A binder for this site has to manage charge and grease together. The target, a FlgN family protein from Thermodesulfobium, offers a mostly helical surface rich in aspartate and glutamate, interrupted by lysines and small hydrophobic patches. Burying those charges without partners is costly, and covering the patches takes side chains of suitable shape. Every effect on binding described here, like every structure, comes from a prediction model and not from an experiment.

The target sequence is: MKLLDDAVDILEQEKDILIADDVKGLVEITQKKEKVFKLLENALKNRRFLPSEKKEVLSRLEEIKKLNERNMHLLSVAKALNEYTLKICGIPMLEGKPIQNFSFEAKI

The starting binder, a nanobody, is: DVQLQASGGGSVQAGGSLRLSCVASQNVFSFISLGWYRQVPGSQRERVALIGRSGTVYAGSVEGRFTISRDNAKNSIYLQMNNLKPEDSAVYYCRAYDIGSYWGQGTQVTVSS

Computed backbone of the complex, before any changes:
């Protein structure tokens, strides 16, 4: 399923952007990540899986969950990036508070 | 389809310098990030350097010795490699990222003692 591959790839790229302290890149990839995750959620909701496919899909979703949690941790320690993200989006946030991501616990 | 051409590899003695080039078929500014990766046989590719919209990152083993740069007018990225060590010997690949990765062909770098 290509959307699962896209989700992993964008999370690995988000990690590198966070490590690079690339505030402009972070704003851009966050928007693309939200789009990819919404498409993935819709595809999982609307598709029926064979029992063999379901095991693989659940395993890959757990991988995606772990990658997203790693990136949330990186973001929480990158207060400068957090401040730039809030300023660009026009949303005030307390310094050091991580941006909350939605859960990938879609029911299959 | 995005095409990347890497060049500038070769053989050099330890302490020497090389400059790698990668030319893209599209405007390199259109990508969220660009980078150089390297691989020795039997290992996974590792990130050497990445240049994003407003930041850079280097592998710890090359920091202070390697510099990534971008020239939008030439649709190119570069890797200046100074004070080369035998451990830097690898095939070097350029990468461009937007939604998905595009990889160049490798260029061999060989550093002899």
């Amino acid at each position: 399923m290509k959307l699962l591959d896209d989700a992993v790839d964008i999370l690995e790229q988000e990690k590198d952007i966070l490590i690079a302290d690339d505030v402009k890149g972070l704003v851009e990839i966050t928007q693309k990540k939200e789009k990819v995750f919404k498409l993935l959620e819709n595809a999982l909701k609307n598709r029926r899986f064979l029992p063999s496919e379901k095991k693989e899909v659940l395993s890959r979703l757990e991988e995606i969950k772990k990658l997203n949690e790693r990136n949330m941790h990186l973001l929480s320690v990158a207060k400068a990036l957090n401040e730039y993200t809030l300023k660009i989006c026009g949303i005030p946030m307390l310094e050091g508070k991580p941006i909350q991501n939605f859960s990938f616990e879609a029911k299959i | 389809d995005v095409q990347l051409q890497a060049s500038g590899g070769g053989s050099v003695q330890a302490g020497g310098s090389l400059r790698l080039s990668c030319v893209a078929s599209q405007n390199v500014f259109s990508f969220i990030s660009l980078g150089w990766y390297r691989q020795v046989p039997g290992s996974q590719r590792e990130r050497v350097a990445l240049i994003g919209r407003s930041g850079t990152v280097y592998a710890g083993s090359v920091e202070g010795r390697f510099t990534i740069s971008r020239d939008n007018a030439k649709n190119s990225i570069y890797l200046q490699m100074n004070n080369l060590k035998p451990e830097d010997s690898a095939v070097y690949y350029c990468r461009a990222y937007d939604i998905g990765s595009y990889w160049g062909q490798g260029t061999q770098v060989t550093v002899s003692s």

Residues are numbered sequentially along each chain, not by an antibody scheme. All mutations are in the binder, and each candidate is built from and compared with the reference, the best design so far.

The first candidate carries Ser33→Thr in CDR1, where the serine hydrogen-bonds to the target's Gln13. Predicted binding is essentially unchanged, and the starting design remains the reference. Threonine only grazes Gln13 and Ile17. The binder's Arg95 loses its salt bridge to the target's Asp9 while Tyr97 gains a hydrogen bond to the target's Asp16, so gains and losses may cancel.

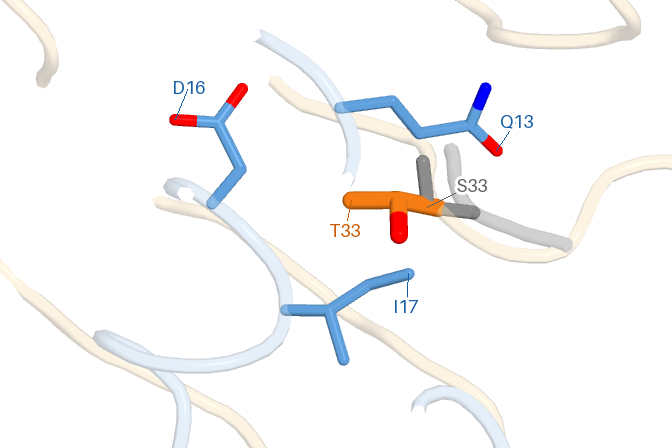
Ser33→Thr beside the target's Gln13, Asp16 and Ile17, with the old side chain gray, the new one orange and target residues blue. Dashes in these pictures mark polar contacts in a single prediction; the text follows the consensus of the predictions, so the two can differ.

Ser33→Thr is then paired with Gly100→Leu, at a CDR3 glycine that just brushes the target's Asp9. This candidate ranks worse, and the model cannot place it with confidence. Since the threonine alone is neutral, suspicion falls on the leucine.

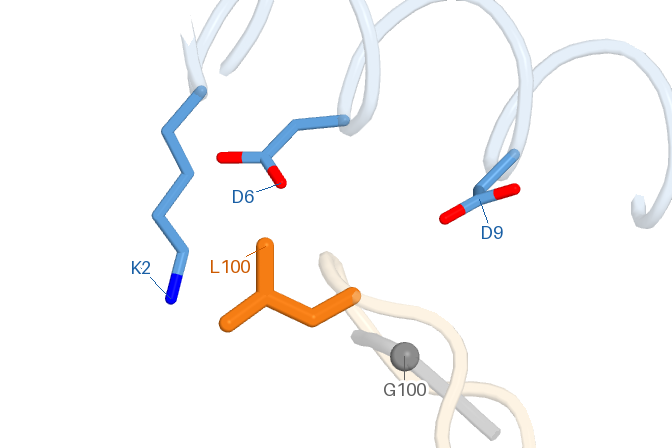
Gly100→Leu near the target's Lys2, Asp6 and Asp9.

Arg53→Asn alters a well-connected CDR2 residue. The arginine hydrogen-bonds through its backbone to the target's Asp22, lies against Lys24 and Gly25, and forms a salt bridge with Glu28. The candidate is less likely to bind, by the model, and has no reliable pose. A short, neutral amide probably cannot replace a long cation reaching to the glutamate.

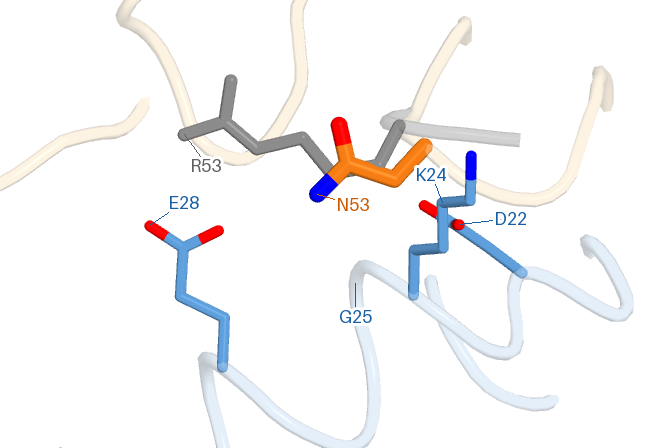
Arg53→Asn laid onto the reference pose, with the target's Asp22, Lys24, Gly25 and Glu28.

Ser54→Thr and Val57→Leu come together in CDR2. The serine hydrogen-bonds to the target's Asp22 and to the backbone of Val23 and Lys24, while the valine rests on Ile19 and Ala20. Predicted binding is improved, and this becomes the reference. Threonine keeps the bonds to Asp22 and packing on Lys24 but gives up those to the Val23 and Lys24 backbone. Leucine extends the valine's footprint to Asp16. Fuller coverage of the helix is a plausible benefit, though neither mutation is tried alone.

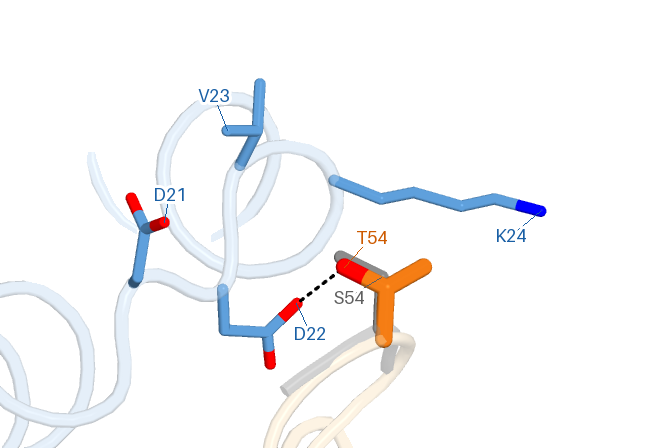
Ser54→Thr with the target's Asp21, Asp22, Val23 and Lys24.

The next candidate combines Arg53→Lys, at the salt bridge to the target's Glu28, with Ile99→Arg, at a CDR3 residue lying against the target's Lys32. It comes out far behind in the prediction, without a dependable pose. Lysine keeps the charge but lacks arginine's broad hydrogen-bonding head, and a cation at 99 could be repelled by Lys32. Either could be responsible.

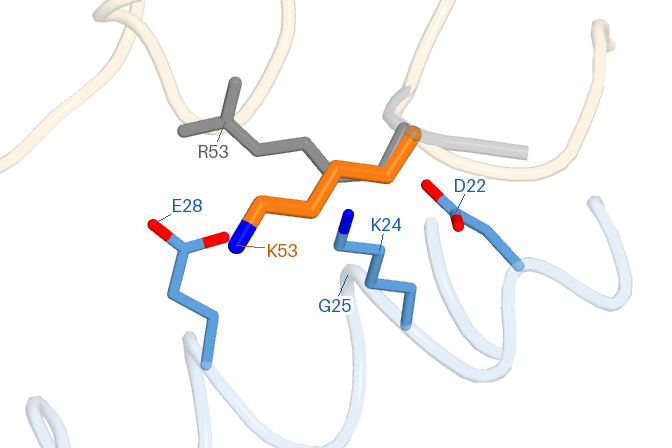
Arg53→Lys laid onto the reference pose, with the target's Asp22, Lys24, Gly25 and Glu28.

Arg53→Lys is also tried with Leu57→Glu, replacing the leucine that covers the target's Asp16, Ile19 and Ala20. The pair is computed to be strongly unfavorable, and its placement is uncertain. Glutamate would put a negative charge on a hydrophobic patch beside an aspartate, so the lysine again cannot be judged separately.

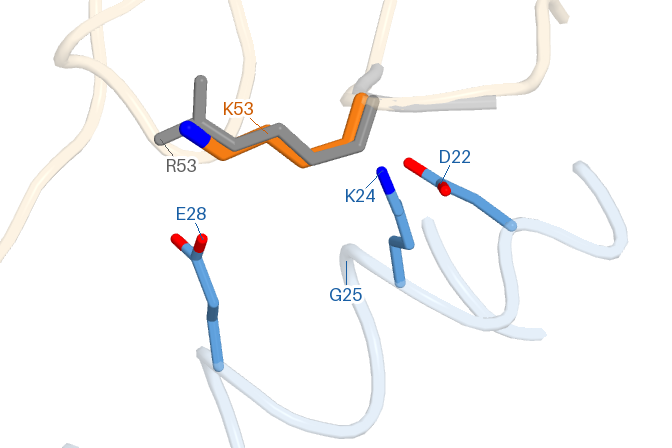
Arg53→Lys beside the target's Asp22, Lys24, Gly25 and Glu28.

Arg53→Ser, on its own, removes the side chain that runs past the target's Lys24 and Gly25 to Glu28. Predicted binding is sharply reduced, and no convincing complex emerges. As with asparagine, the loss of both reach and charge is the likely cause.

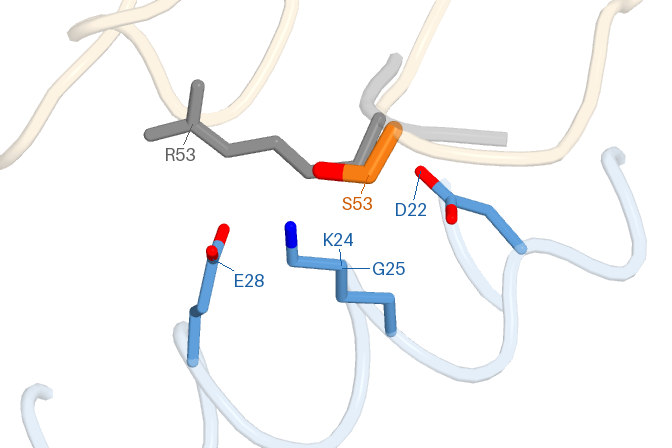
Arg53→Ser with the target's Asp22, Lys24, Gly25 and Glu28.

Gly55→Lys and Tyr97→Gly add a side chain in CDR2 and remove one in CDR3. The glycine at 55 skims the target's Ala20 and Asp22, and the tyrosine sits on Asp9, Ile10 and Gln13. The candidate comes out ahead in the prediction and is the new reference. Lys55 packs against the target's Ala20 and Asp22 and forms a salt bridge with Asp21, a natural match for this acidic loop. Gly97 makes little contact, but the target's Gln13 now hydrogen-bonds to the backbone of the binder's Asp98 instead of to Ser33. The credit cannot be divided between the mutations.

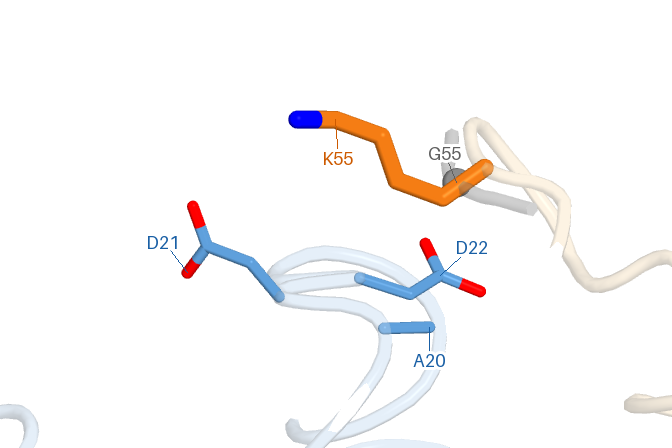
Gly55→Lys with the target's Ala20, Asp21 and Asp22.

Arg53→Asn returns alongside Asp98→Arg. The arginine at 53 pairs with the target's Glu28, and the aspartate at 98 pairs with the target's Lys32 in addition to its backbone bond to Gln13. This candidate ranks far worse, with no trustworthy pose. Both salt bridges are forfeited and a cation would face Lys32, but the asparagine already does harm alone, so the cost at 98 is unknown.

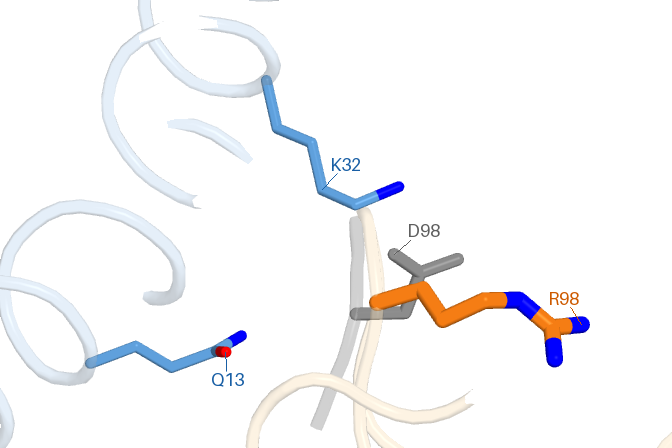
Asp98→Arg laid onto the reference pose, with the target's Gln13 and Lys32.

Arg53→Ser is next combined with Lys55→Arg, changing the partners of the target's Glu28 and Asp21 respectively. Predicted binding is reduced. Here the model does place the binder: Ser53 keeps the backbone bond to the target's Asp22 and hydrogen-bonds to Glu28, while Arg55 retains the salt bridge to Asp21. Both Ser53 and the binder's Ile32 lack the earlier packing on the target's Gly25. A neutral hydrogen bond seems an incomplete substitute for the ion pair and the packing around it.

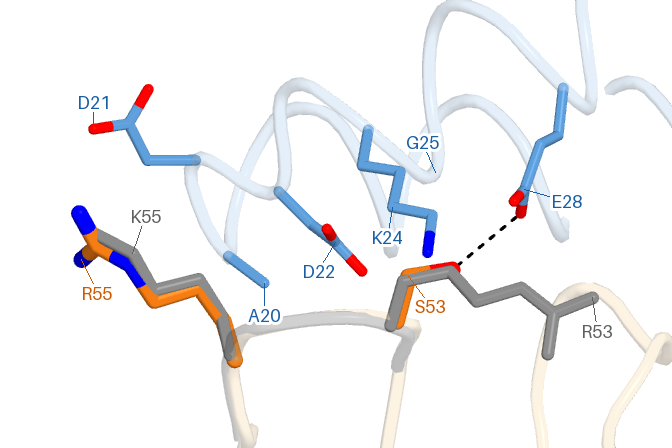
Arg53→Ser and Lys55→Arg with the target's Ala20, Asp21, Asp22, Lys24, Gly25 and Glu28.

Gly100→Lys puts a cation where the glycine lightly touches the target's Asp6, Asp9 and Gln13. The candidate ranks about level with the reference, which stands. The lysine pairs with neither aspartate and ends up near the like charge of the target's Lys2. Elsewhere, the binder's Tyr37 gains a hydrogen bond to the target's Asp16 and Ile99 leaves Asp6. Nearby acids apparently do not guarantee that an added cation helps.

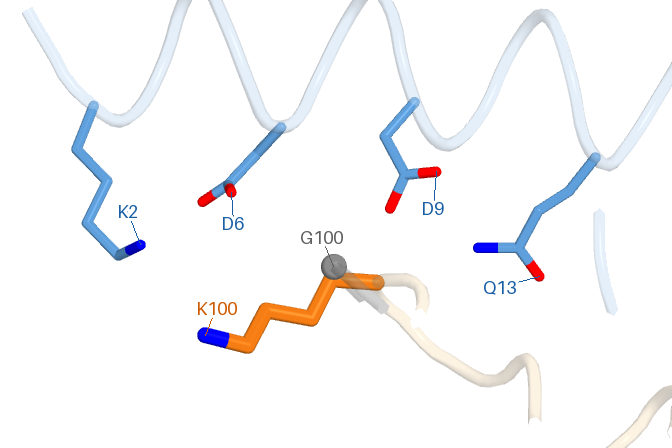
Gly100→Lys among the target's Lys2, Asp6, Asp9 and Gln13.

Ile32→Pro changes the CDR1 residue nestled against the target's Gly25, Glu28, Ile29 and Lys32. By the model, this candidate is much less likely to bind, and its position is unresolved. Proline offers less hydrophobic reach and constrains the backbone, and either could spoil the fit.

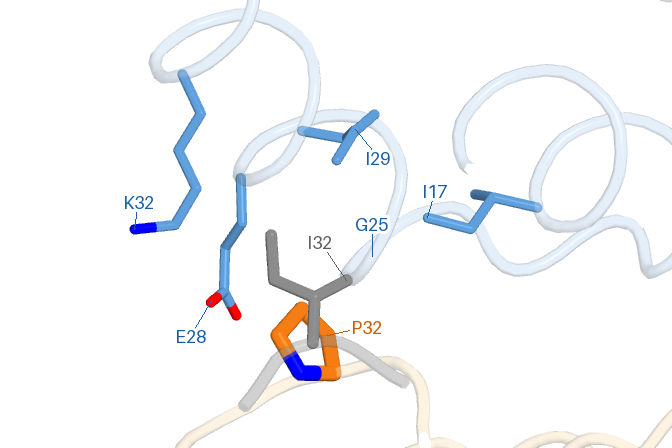
Ile32→Pro laid onto the reference pose, with the target's Ile17, Gly25, Glu28, Ile29 and Lys32.

Arg53→Tyr and Gly97→Leu replace the partner of the target's Glu28 and a glycine in slight contact with Gln13. The result is computed to be highly unfavorable, with no well-defined pose. Tyrosine has length but no positive charge, which fits the other losses at 53, although the leucine may contribute.

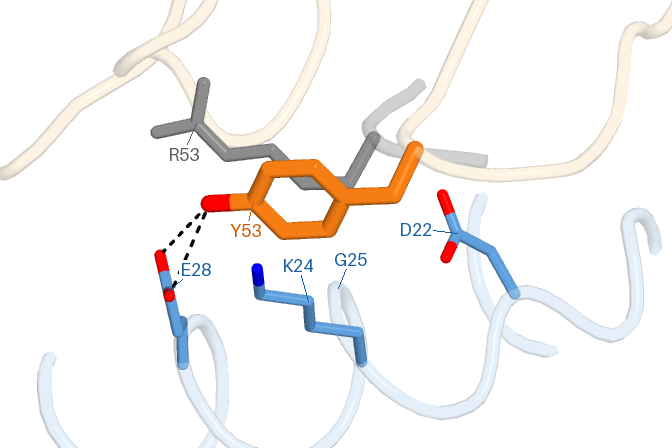
Arg53→Tyr with the target's Asp22, Lys24, Gly25 and Glu28.

Gly52→Leu adds a side chain to a CDR2 position that hardly reaches the target's Asp22. The candidate ranks better and takes over as the reference. Leucine packs against the target's Ile17 and Asp22, and the binder's Ile32 also gains Ile17 while losing contact with the target's Lys32. The likely benefit is a small hydrophobic cluster around Ile17, and here a single mutation accounts for the gain.

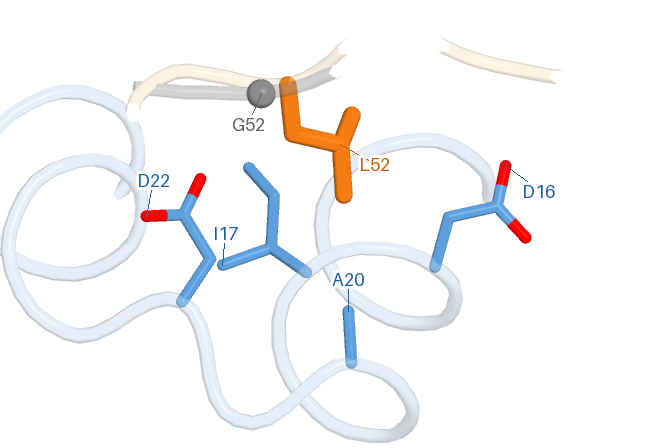
Gly52→Leu with the target's Asp16, Ile17, Ala20 and Asp22.

Gly100→Leu is now tried alone, at the glycine bordering the target's Asp6, Asp9 and Gln13. Predicted binding is greatly reduced. The leucine makes only glancing contact with the target's Lys2 and Asp6, while the binder's Ile99 loses the target's Val36 and Ile32 shifts from Gly25 to Lys32. Since lysine is tolerated here, bulk alone is a poor explanation. A branched, greasy side chain may suit this charged edge badly, but the contacts do not fully explain so large a drop.

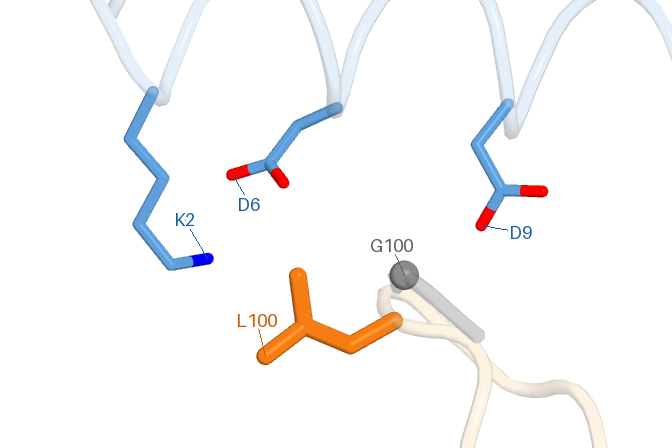
Gly100→Leu beside the target's Lys2, Asp6 and Asp9.

Ile32→Trp enlarges the residue that now touches the target's Ile17, Gly25, Glu28 and Ile29. It falls far behind in the prediction, and the model finds no secure placement. The indole is probably too large for this niche. Taken with proline, this suggests that the position needs a particular shape as well as hydrophobicity.

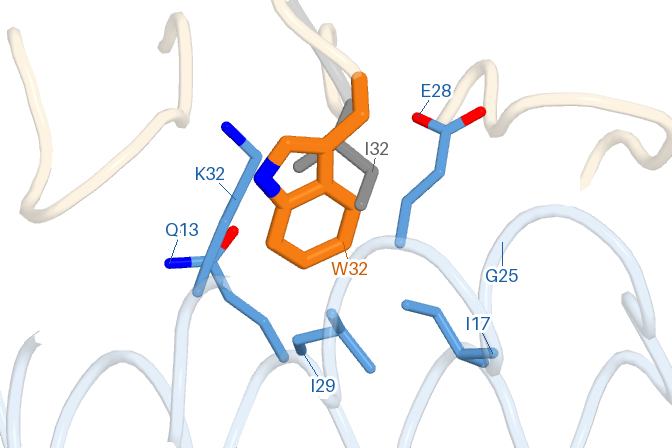
Ile32→Trp with the target's Gln13, Ile17, Gly25, Glu28, Ile29 and Lys32.

Ser33→Tyr and Leu52→Lys alter a serine now only faintly touching the target's Gln13 and the leucine on Ile17 and Asp22. The candidate ranks much worse and yields no credible pose. Lysine would bring charge into the hydrophobic cluster, and tyrosine may crowd the helix, but the effects cannot be separated.

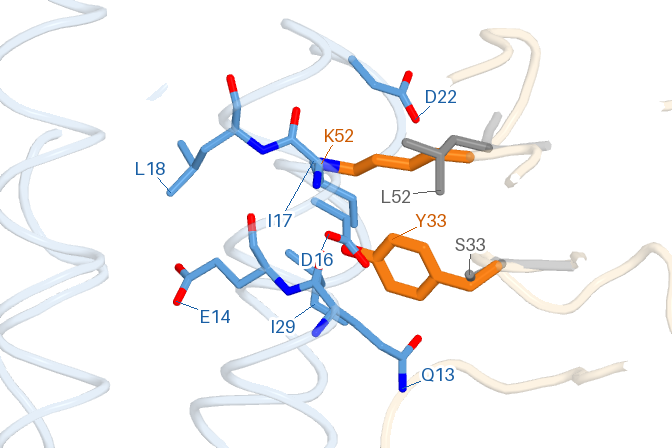
Leu52→Lys and Ser33→Tyr laid onto the reference pose, with the target's Gln13, Glu14, Asp16, Ile17, Leu18, Asp22 and Ile29.

Gly97→Phe restores a ring where the glycine has only marginal contact with the target's Gln13. Predicted binding is about unchanged, so the reference is kept. Phenylalanine covers the target's Asp9, Ile10, Gln13 and Ile29, and the binder's Ser33 regains its hydrogen bond to Gln13. However, the binder's Ile32 slips off the target's Ile17 and Gly25 and back onto Lys32. The ring seems to trade one area of packing for another.

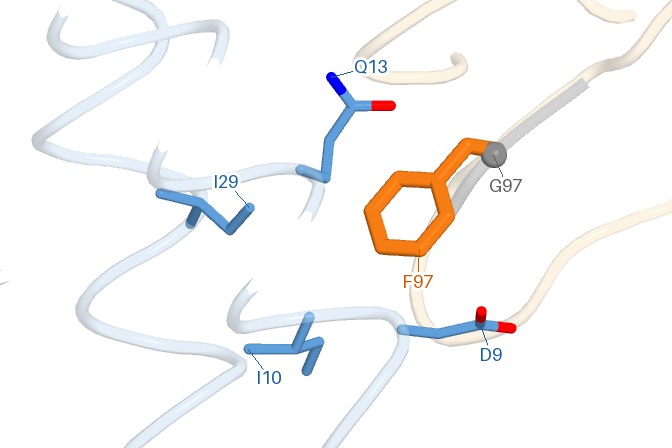
Gly97→Phe with the target's Asp9, Ile10, Gln13 and Ile29.

The best design overall carries Gly52→Leu, Ser54→Thr, Gly55→Lys, Val57→Leu and Tyr97→Gly. It ranks far better than the start, though the model is only moderately confident of its interface.

Its sequence is: DVQLQASGGGSVQAGGSLRLSCVASQNVFSFISLGWYRQVPGSQRERVALILRTKTLYAGSVEGRFTISRDNAKNSIYLQMNNLKPEDSAVYYCRAGDIGSYWGQGTQVTVSS

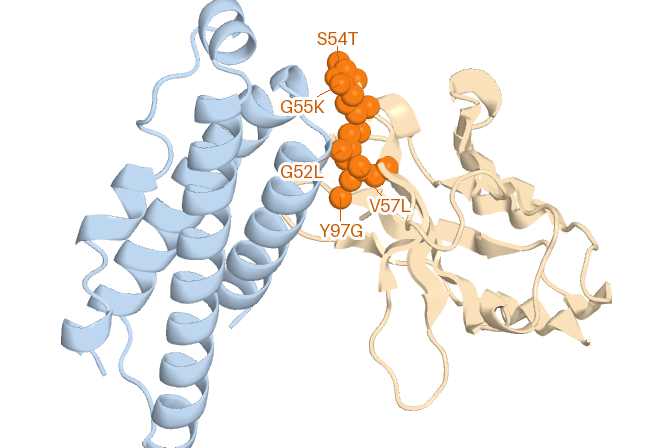
The final complex, with the target pale blue, the binder pale orange and side chains that differ from the start as orange spheres.

The predictions favor a binder whose CDR2 grips the target's acidic loop and the helices flanking it. Keep arginine at 53, facing the target's Glu28, since every candidate replacing it falls behind. Position 54 suits a small hydroxyl side chain for the target's Asp22. Lysine fits at 55, although in the final model it packs against the target's Ala20, Asp21 and Asp22 without the earlier salt bridge. The hydrophobic patches call for medium aliphatic side chains: Leu52 and Ile32 around the target's Ile17, and Leu57 over Ile19 and Ala20.

Further salt bridges join the binder's Arg47, Arg95 and Asp98 to the target's Asp16, Asp9 and Lys32 respectively, and the binder's Ile99 lies against the target's Asp6, Lys32 and Val36. None of these binder residues is mutated alone, so their individual worth is unknown. Position 97 accepts either glycine or an aromatic ring.

The model argues most clearly against short, neutral residues at 53, proline or tryptophan at 32, and leucine at 100. Charge at 52 or 57 and arginine at 98 or 99 also look risky, but that evidence comes only from paired mutations.